# Nanobody swaps against an HPt domain-containing protein

The target is an HPt domain-containing protein from unclassified Candidatus Dadabacteria.

Target sequence: MPEKRYTKEVVYVDPDFMDLIPFFLESRHNDILNIRECIKRVDLKEAQRLGHGMKGAGGGYGFQEISRIGKGIEEAAKAGNTALIEEALGMLDEYLSVVEVVPGKSEMLD

Starting nanobody, numbered sequentially along the chain: QVQLVESGGGLVQAGGSLRLSCAASRRTDGVYYMAWFRQAPGKEREFVAKIWWGGSTTTYGDSVKGRFTISRDKGKNTVYLQMDSLKPEDTAVYYCAARGTVGLSTSPERYDYWGQGTQVTVSS

Predicted starting complex, target first:
């Protein structure tokens, strides 16, 4: 079995944005499903578009690793390399399974 | 700190229904998810369902999807688990839990607050 690529990932976000994070993370999980369908249908143009969107959404929410994975998907789709797309989806799945998002160092939890 | 008290457990025939409640006795300001876990004798605690405390987003374990429904009444600081089409393998102590972090993980160690549990027994 491949070694886990991520063990513990914590992302701090502004407390005002915490309400958006569950939907944001679920949307990334849905991206995995949608991109796998794109590969199955050999619709790599749509896979490229979804990777591009993921890159932007990751950057916009401050999830540097999601943005990096999205860029990798976009580039692999552009190159027609489905093996690299699948690898990137595995990285995303693993990252999403371990990432924990907390409000900044706000006293909200006190 | 939040305190959680489950109720509504009991004995029910297979195919029947049961509704669990979990009341939070204090403010839930730092709570992002409320969830149900269950533990059968000799088994590890299993994720059942979670709900985003600020809204309606829900997630279910595969073994209960389509049969169980989690919901909440934020005005009463209460979360519910409606259990339909019950099977003997649903027999367990059901625990209410709350967590102050956000993530997709359903692992019990991600949850900060736990109730004492309520027994559900489903007879054949």
């Amino acid at each position: 079995m491949p070694e886990k690529r991520y063990t513990k990932e914590v992302v701090y976000v502004d407390p005002d944005f915490m309400d958006l994070i569950p939907f944001f993370l679920e949307s990334r999980h849905n991206d995995i499903l949608n991109i796998r369908e794109c590969i199955k249908r050999v619709d790599l143009k749509e896979a490229q578009r979804l990777g591009h969107g993921m890159k932007g959404a990751g950057g916009g929410y401050g999830f540097q690793e999601i943005s990096r994975i999205g860029k990798g998907i976009e580039e692999a789709a552009k190159a027609g390399n489905t093996a690299l797309i699948e690898e990137a989806l595995g990285m995303l799945d693993e990252y999403l399974s371990v990432v924990e998002v907390v409000p900044g160092k706000s006293e909200m939890l006190d | 700190q939040v305190q959680l008290v489950e109720s509504g457990g009991g004995l029910v025939q297979a195919g029947g229904s049961l509704r669990l409640s979990c009341a939070a006795s204090r403010r839930t300001d730092g709570v992002y998810y409320m969830a149900w876990f269950r533990q059968a004798p000799g088994k590890e605690r299993e994720f059942v369902a979670k709900i985003w405390w600020g809204g309606s987003t829900t997630t279910y374990g595969d073994s209960v999807k389509g049969r169980f429904t989690i919901s909440r009444d934020k005005g009463k600081n209460t979360v519910y688990l409606q259990m339909d089409s019950l099977k003997p393998e649903d027999t367990a102590v059901y625990y209410c839990a709350a967590r102050g972090t956000v993530g997709l993980s359903t692992s019990p160690e991600r949850y900060d607050y736990w109730g004492q549990g309520t027994q559900v027994t489903v007879s054949s």

Every structure here, and every gain, loss or tie, is a computational estimate rather than a measurement.

## Y33->F

Y33->F in CDR1 is expected to reduce affinity, so the starting design remains the incumbent. The tyrosine only grazes target P22, yet without its hydroxyl the mutant cannot be placed reliably. That slight contact does not explain the loss.

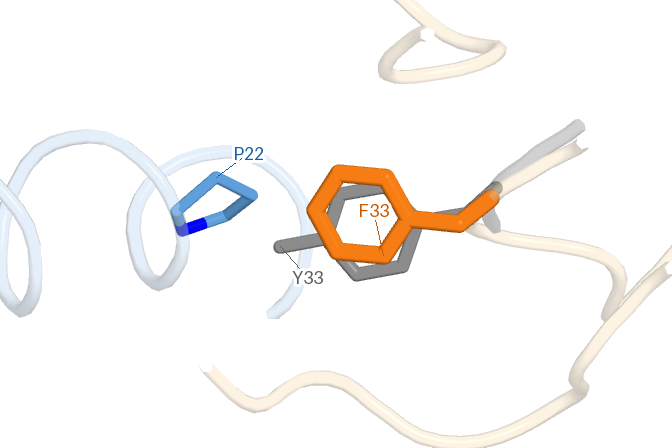
Y33->F beside target P22, with the old side chain gray, the new one orange and target residues blue. Here and below, any dashes link polar atoms that lie close in one sampled model; only those that persist from model to model count as bonds in the text.

## G54->N

Computed binding goes up with G54->N in CDR2, and this mutant becomes the incumbent. The glycine has no consistent target contact, while asparagine just reaches target D19. Elsewhere, binder W52 gains a hydrogen bond to D19 and binder T101 now packs against target E100. The benefit may therefore be indirect, through better seating of the loops.

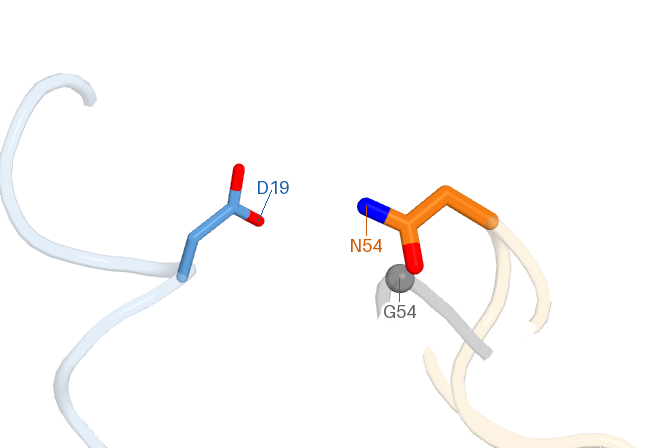
G54->N near target D19.

## R110->Q

R110->Q in CDR3 is predicted to destabilize the complex and is dropped. The arginine lies against target E100 and forms a salt bridge with it, whereas the mutant has no dependable binding mode. Glutamine is shorter and neutral, so it probably gives up the charge pairing without offering enough packing in return.

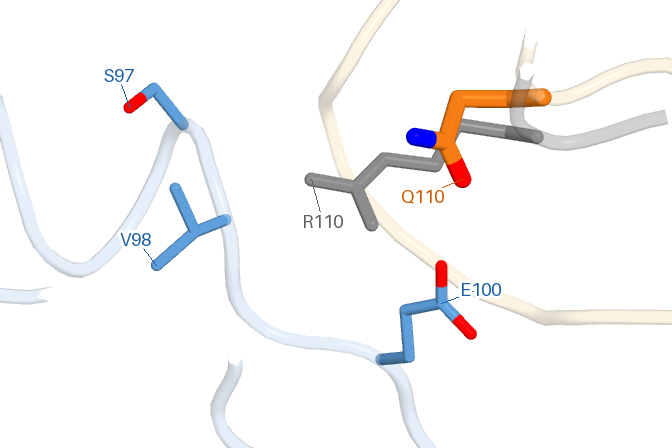
R110->Q with target S97, V98 and E100.

## Y32->S and L104->F

Combining Y32->S in CDR1 with L104->F in CDR3 gives a large predicted loss, and neither is kept. In the incumbent, Y32 rests on target M18 and P103, and L104 on target L25 and E26. The mutant's placement is uncertain. Serine may leave a gap and phenylalanine may crowd the helix, but their effects cannot be separated.

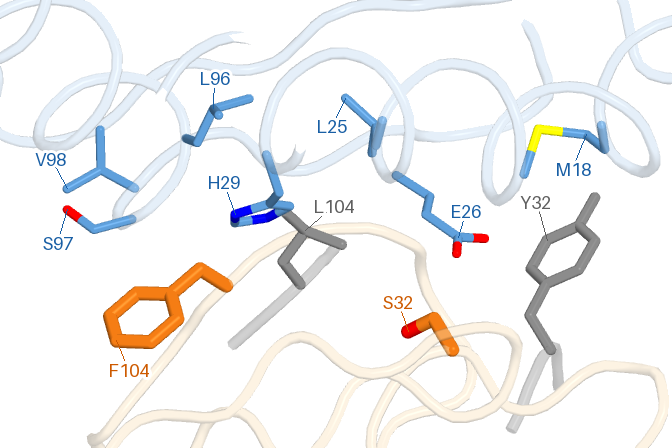
Y32->S and L104->F with target residues including M18, L25, E26 and L96.

## L104->E

On its own, L104->E in CDR3 is predicted to be severely damaging. Leucine's packing on target L25 and E26 gives way to a complex that cannot be modelled with confidence. A carboxylate is plausibly a poor match for both neighbors, one greasy and the other already negative. Leucine stays.

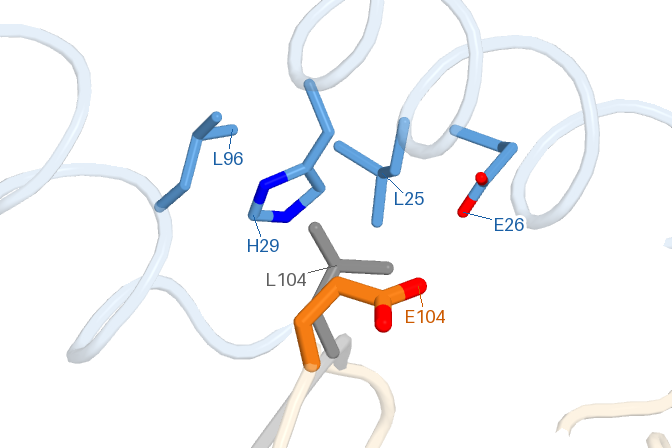
L104->E with target L25, E26, H29 and L96.

## G103->N and L104->R

Computed binding goes down sharply when G103->N and L104->R are made together in CDR3, so the incumbent stands. G103 normally skims target L25, V99 and E100, next to the leucine's contact with L25 and E26. No convincing arrangement emerges for the mutant. Arginine could in principle pair with E26, but it sacrifices compact hydrophobic packing, and asparagine may not fit the glycine's space. Either swap could be responsible.

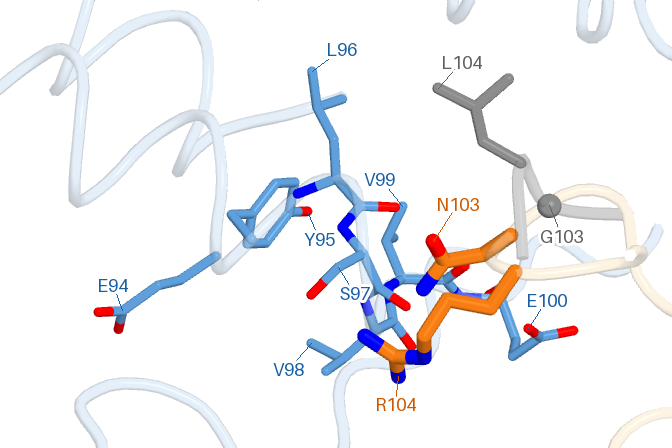
G103->N and L104->R laid onto the earlier design's pose, with target residues E94 through E100.

## T101->I

T101->I in CDR3 is a predicted loss and is not carried forward. The threonine hydrogen-bonds to target E100 and packs against target E100 and V102, on a strand. Isoleucine keeps the branched shape but adds bulk and has no hydroxyl, which may be why the model no longer settles on a binding position.

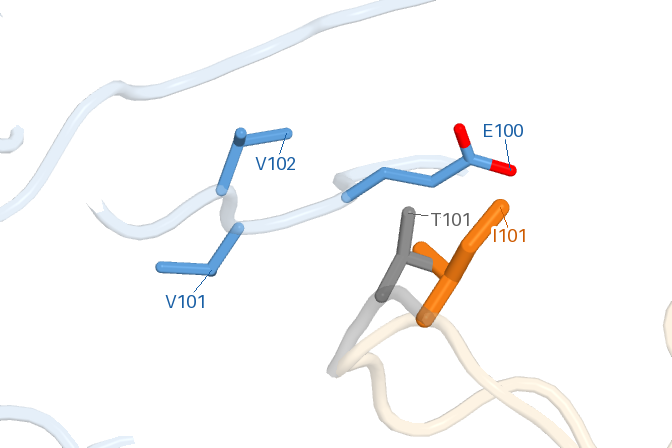
T101->I against target E100, V101 and V102.

## S105->Y

The CDR3 swap S105->Y is expected to reduce affinity greatly and is discarded. Serine makes only glancing contact with target S97, and the tyrosine mutant has no trustworthy docking geometry. A light contact need not mean spare room: the ring may be too large for this part of the loop.

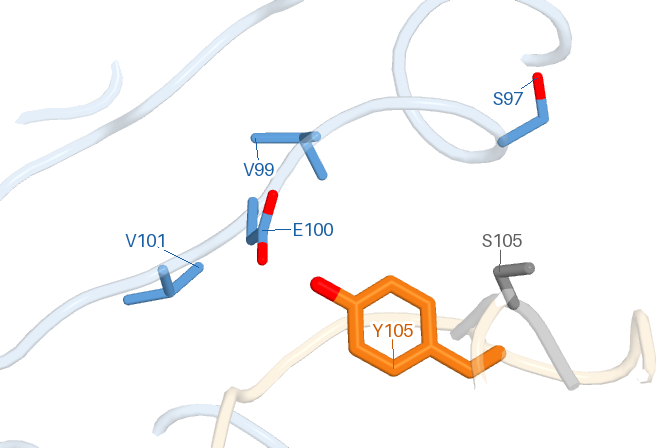
S105->Y with target S97, V99, E100 and V101.

## Y32->K

Y32->K in CDR1 is predicted to be damaging, leaving the incumbent unchanged. Tyrosine covers target M18 and P103, while with lysine the complex is poorly defined. Both target side chains are nonpolar, so they probably offer little compensation for bringing a charged amine between them.

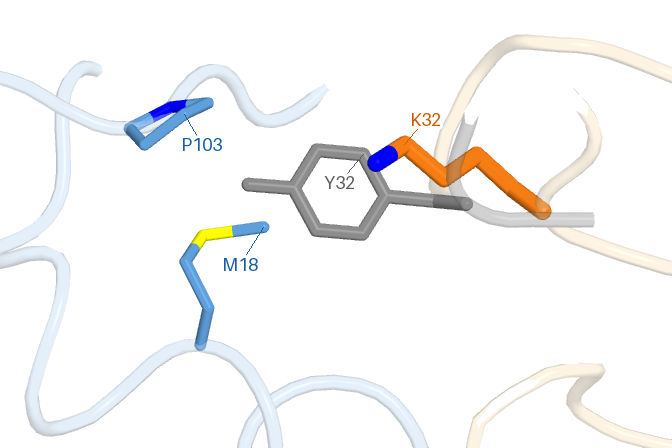
Y32->K with target M18 and P103.

## W52->Y

W52->Y in CDR2 is expected to enhance affinity and joins G54->N in the new incumbent. Tryptophan packs on target M18, D19 and P22 and hydrogen-bonds to D19. Tyrosine gives up the M18 packing but retains the rest. The contacts alone do not account for the gain, though a smaller ring with a hydroxyl donor may suit this stretch of helix better.

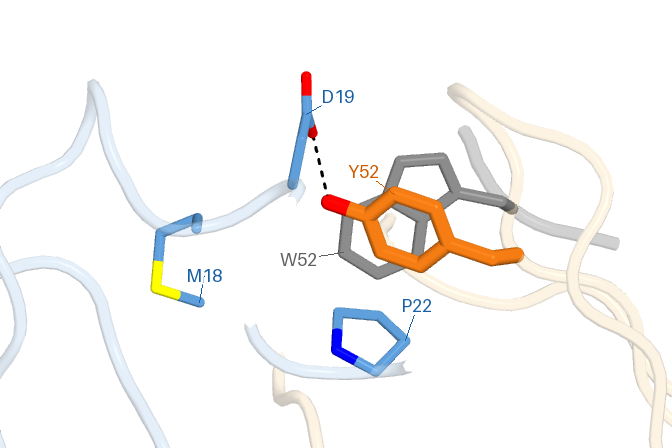
W52->Y with target M18, D19 and P22.

## Y32->M

Y32->M in CDR1 is predicted to be tolerated, with essentially no change, so the incumbent keeps its tyrosine. Methionine packs on the same target residues, M18 and P103, although binder T101 loses its contact with target V102. Taken with the lysine mutant, this suggests that position 32 needs uncharged, hydrophobic bulk more than a ring.

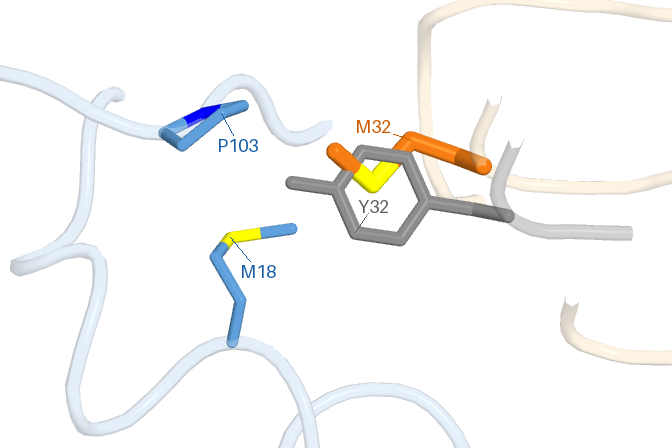
Y32->M with target M18 and P103.

## T101->H and V102->W

The CDR3 pair T101->H and V102->W is predicted to destabilize the complex strongly and is set aside. In the incumbent, T101 hydrogen-bonds to target E100. Binder V102 nestles against target M18, I21 and P22 while making a backbone-to-backbone hydrogen bond with target V101. The mutant's orientation is unresolved. Two bulky rings could push the loop off the target strand, though neither swap is tested alone.

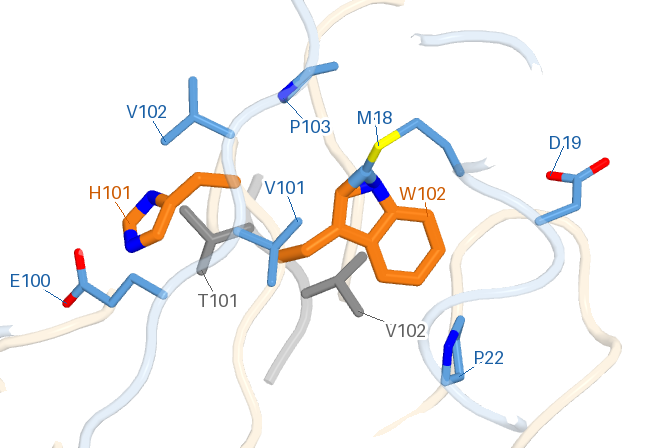
T101->H and V102->W with target M18, D19, P22 and E100 through P103.

## R110->Y

R110->Y in CDR3 is predicted to be advantageous and enters the incumbent. Arginine's salt bridge to target E100 disappears, as does the one from binder R99. Tyrosine still packs on E100 and also reaches target V98. Positive charge is evidently dispensable in the model, and a broad ring may supply the packing that glutamine could not.

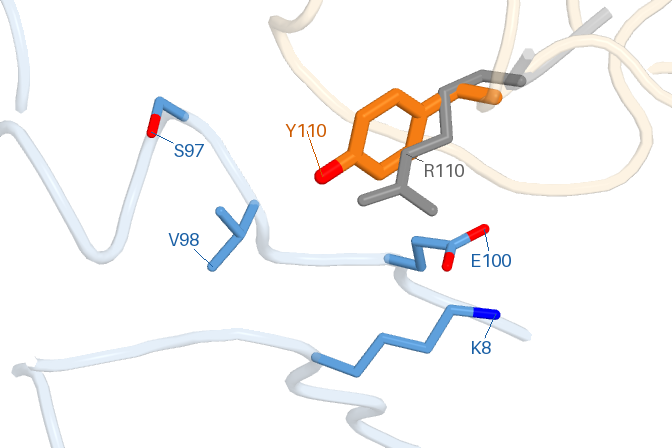
R110->Y with target K8, S97, V98 and E100.

## T57->L and G100->R

Together, T57->L in CDR2 and G100->R in CDR3 are predicted to stabilize the complex, and both are carried forward. Neither original residue touches the target consistently, and nor does the new R100. L57, however, packs on target P22 and F23, a nonpolar patch well suited to leucine. Binder S56 also picks up F23, and binder W53 gains a hydrogen bond to target D19. The contacts point toward the leucine, but an indirect contribution from arginine cannot be excluded.

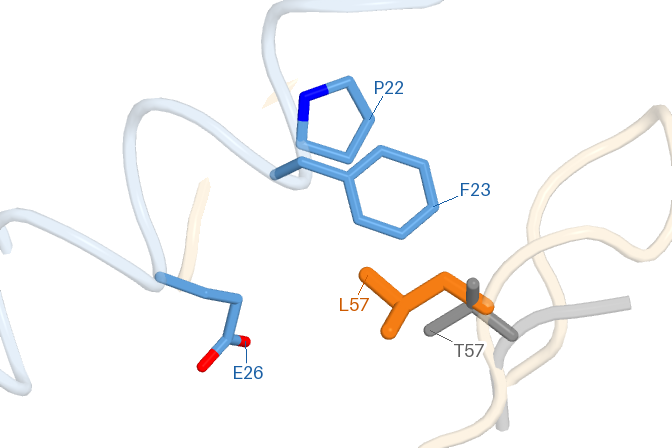
T57->L with target P22, F23 and E26.

## G103->L

Computed binding goes down steeply with G103->L in CDR3, and the incumbent holds. Glycine brushes target L25 and V99, but the leucine mutant finds no well-supported fit despite those hydrophobic neighbors. As the earlier asparagine pair also hints, this position may lack room for a side chain or need glycine's backbone freedom.

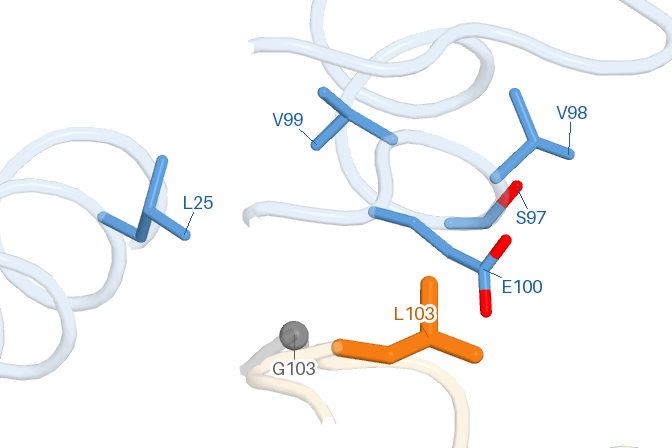
G103->L with target L25 and S97 through E100.

## Y52->G and T101->A

Y52->G in CDR2 plus T101->A in CDR3 is a large predicted loss, and neither is adopted. In the incumbent, Y52 hydrogen-bonds to target D19 and the M18 backbone while packing on D19 and P22. Binder T101 hydrogen-bonds to target E100 and packs on target E100 and V102. The mutant cannot be confidently docked, plausibly because it strips polar groups and packing from both sites at once. Each swap's share is unknown.

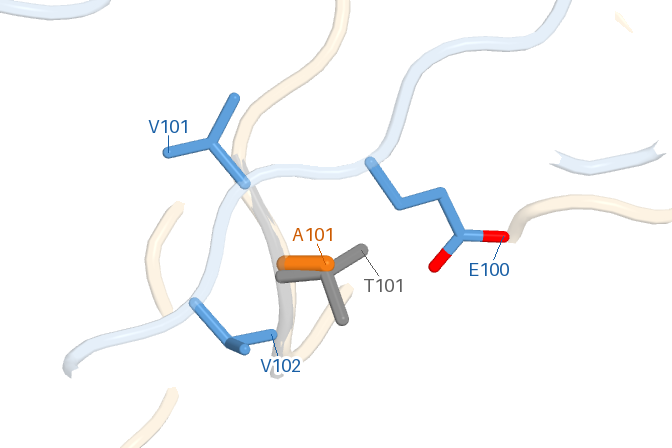
T101->A with target E100, V101 and V102.

## What the predictions favor

The best design carries W52->Y, G54->N, T57->L, G100->R and R110->Y. Its predicted binding is far better than the start's, and its interface is modelled with confidence.

Final sequence: QVQLVESGGGLVQAGGSLRLSCAASRRTDGVYYMAWFRQAPGKEREFVAKIYWNGSLTTYGDSVKGRFTISRDKGKNTVYLQMDSLKPEDTAVYYCAARRTVGLSTSPEYYDYWGQGTQVTVSS

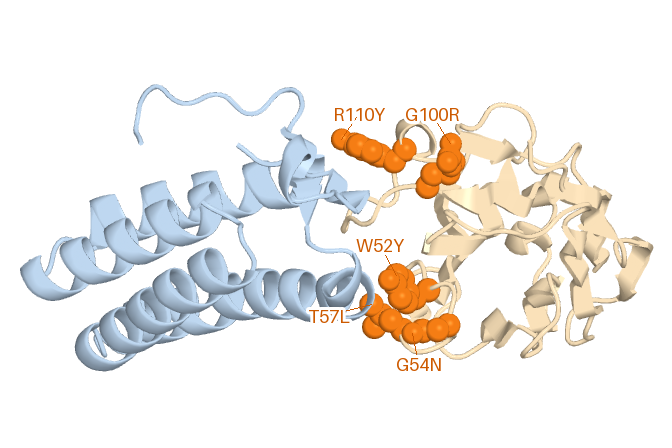
The whole final complex, with the target pale blue, the binder pale orange and the side chains that differ from the start as orange spheres.

On the target's M18 to F23 helical surface, the predictions favor hydrogen-bond donors around D19 and nonpolar cover for P22 and F23. Binder Y52 and W53 supply the donors, with N54 favored beside them, while Y52, S56 and L57 supply the packing. Target M18 and P103 suit tyrosine or methionine at binder position 32, and the neighboring Y33 is best left with its hydroxyl.

Along the target strand, the predictions favor a compact CDR3: T101 for its hydrogen bond to E100, V102 for packing and backbone pairing, glycine at 103 and small serine at 105. Binder L104 provides hydrophobic contact with target L25, E26 and L96. At binder position 110, tyrosine lying against target E100 is preferred to a salt bridge.

The swaps to avoid, on these predictions, are those that put charge at binder positions 32 or 104, add bulk across 101 to 105, or remove the groups that hydrogen-bond to target D19 and E100.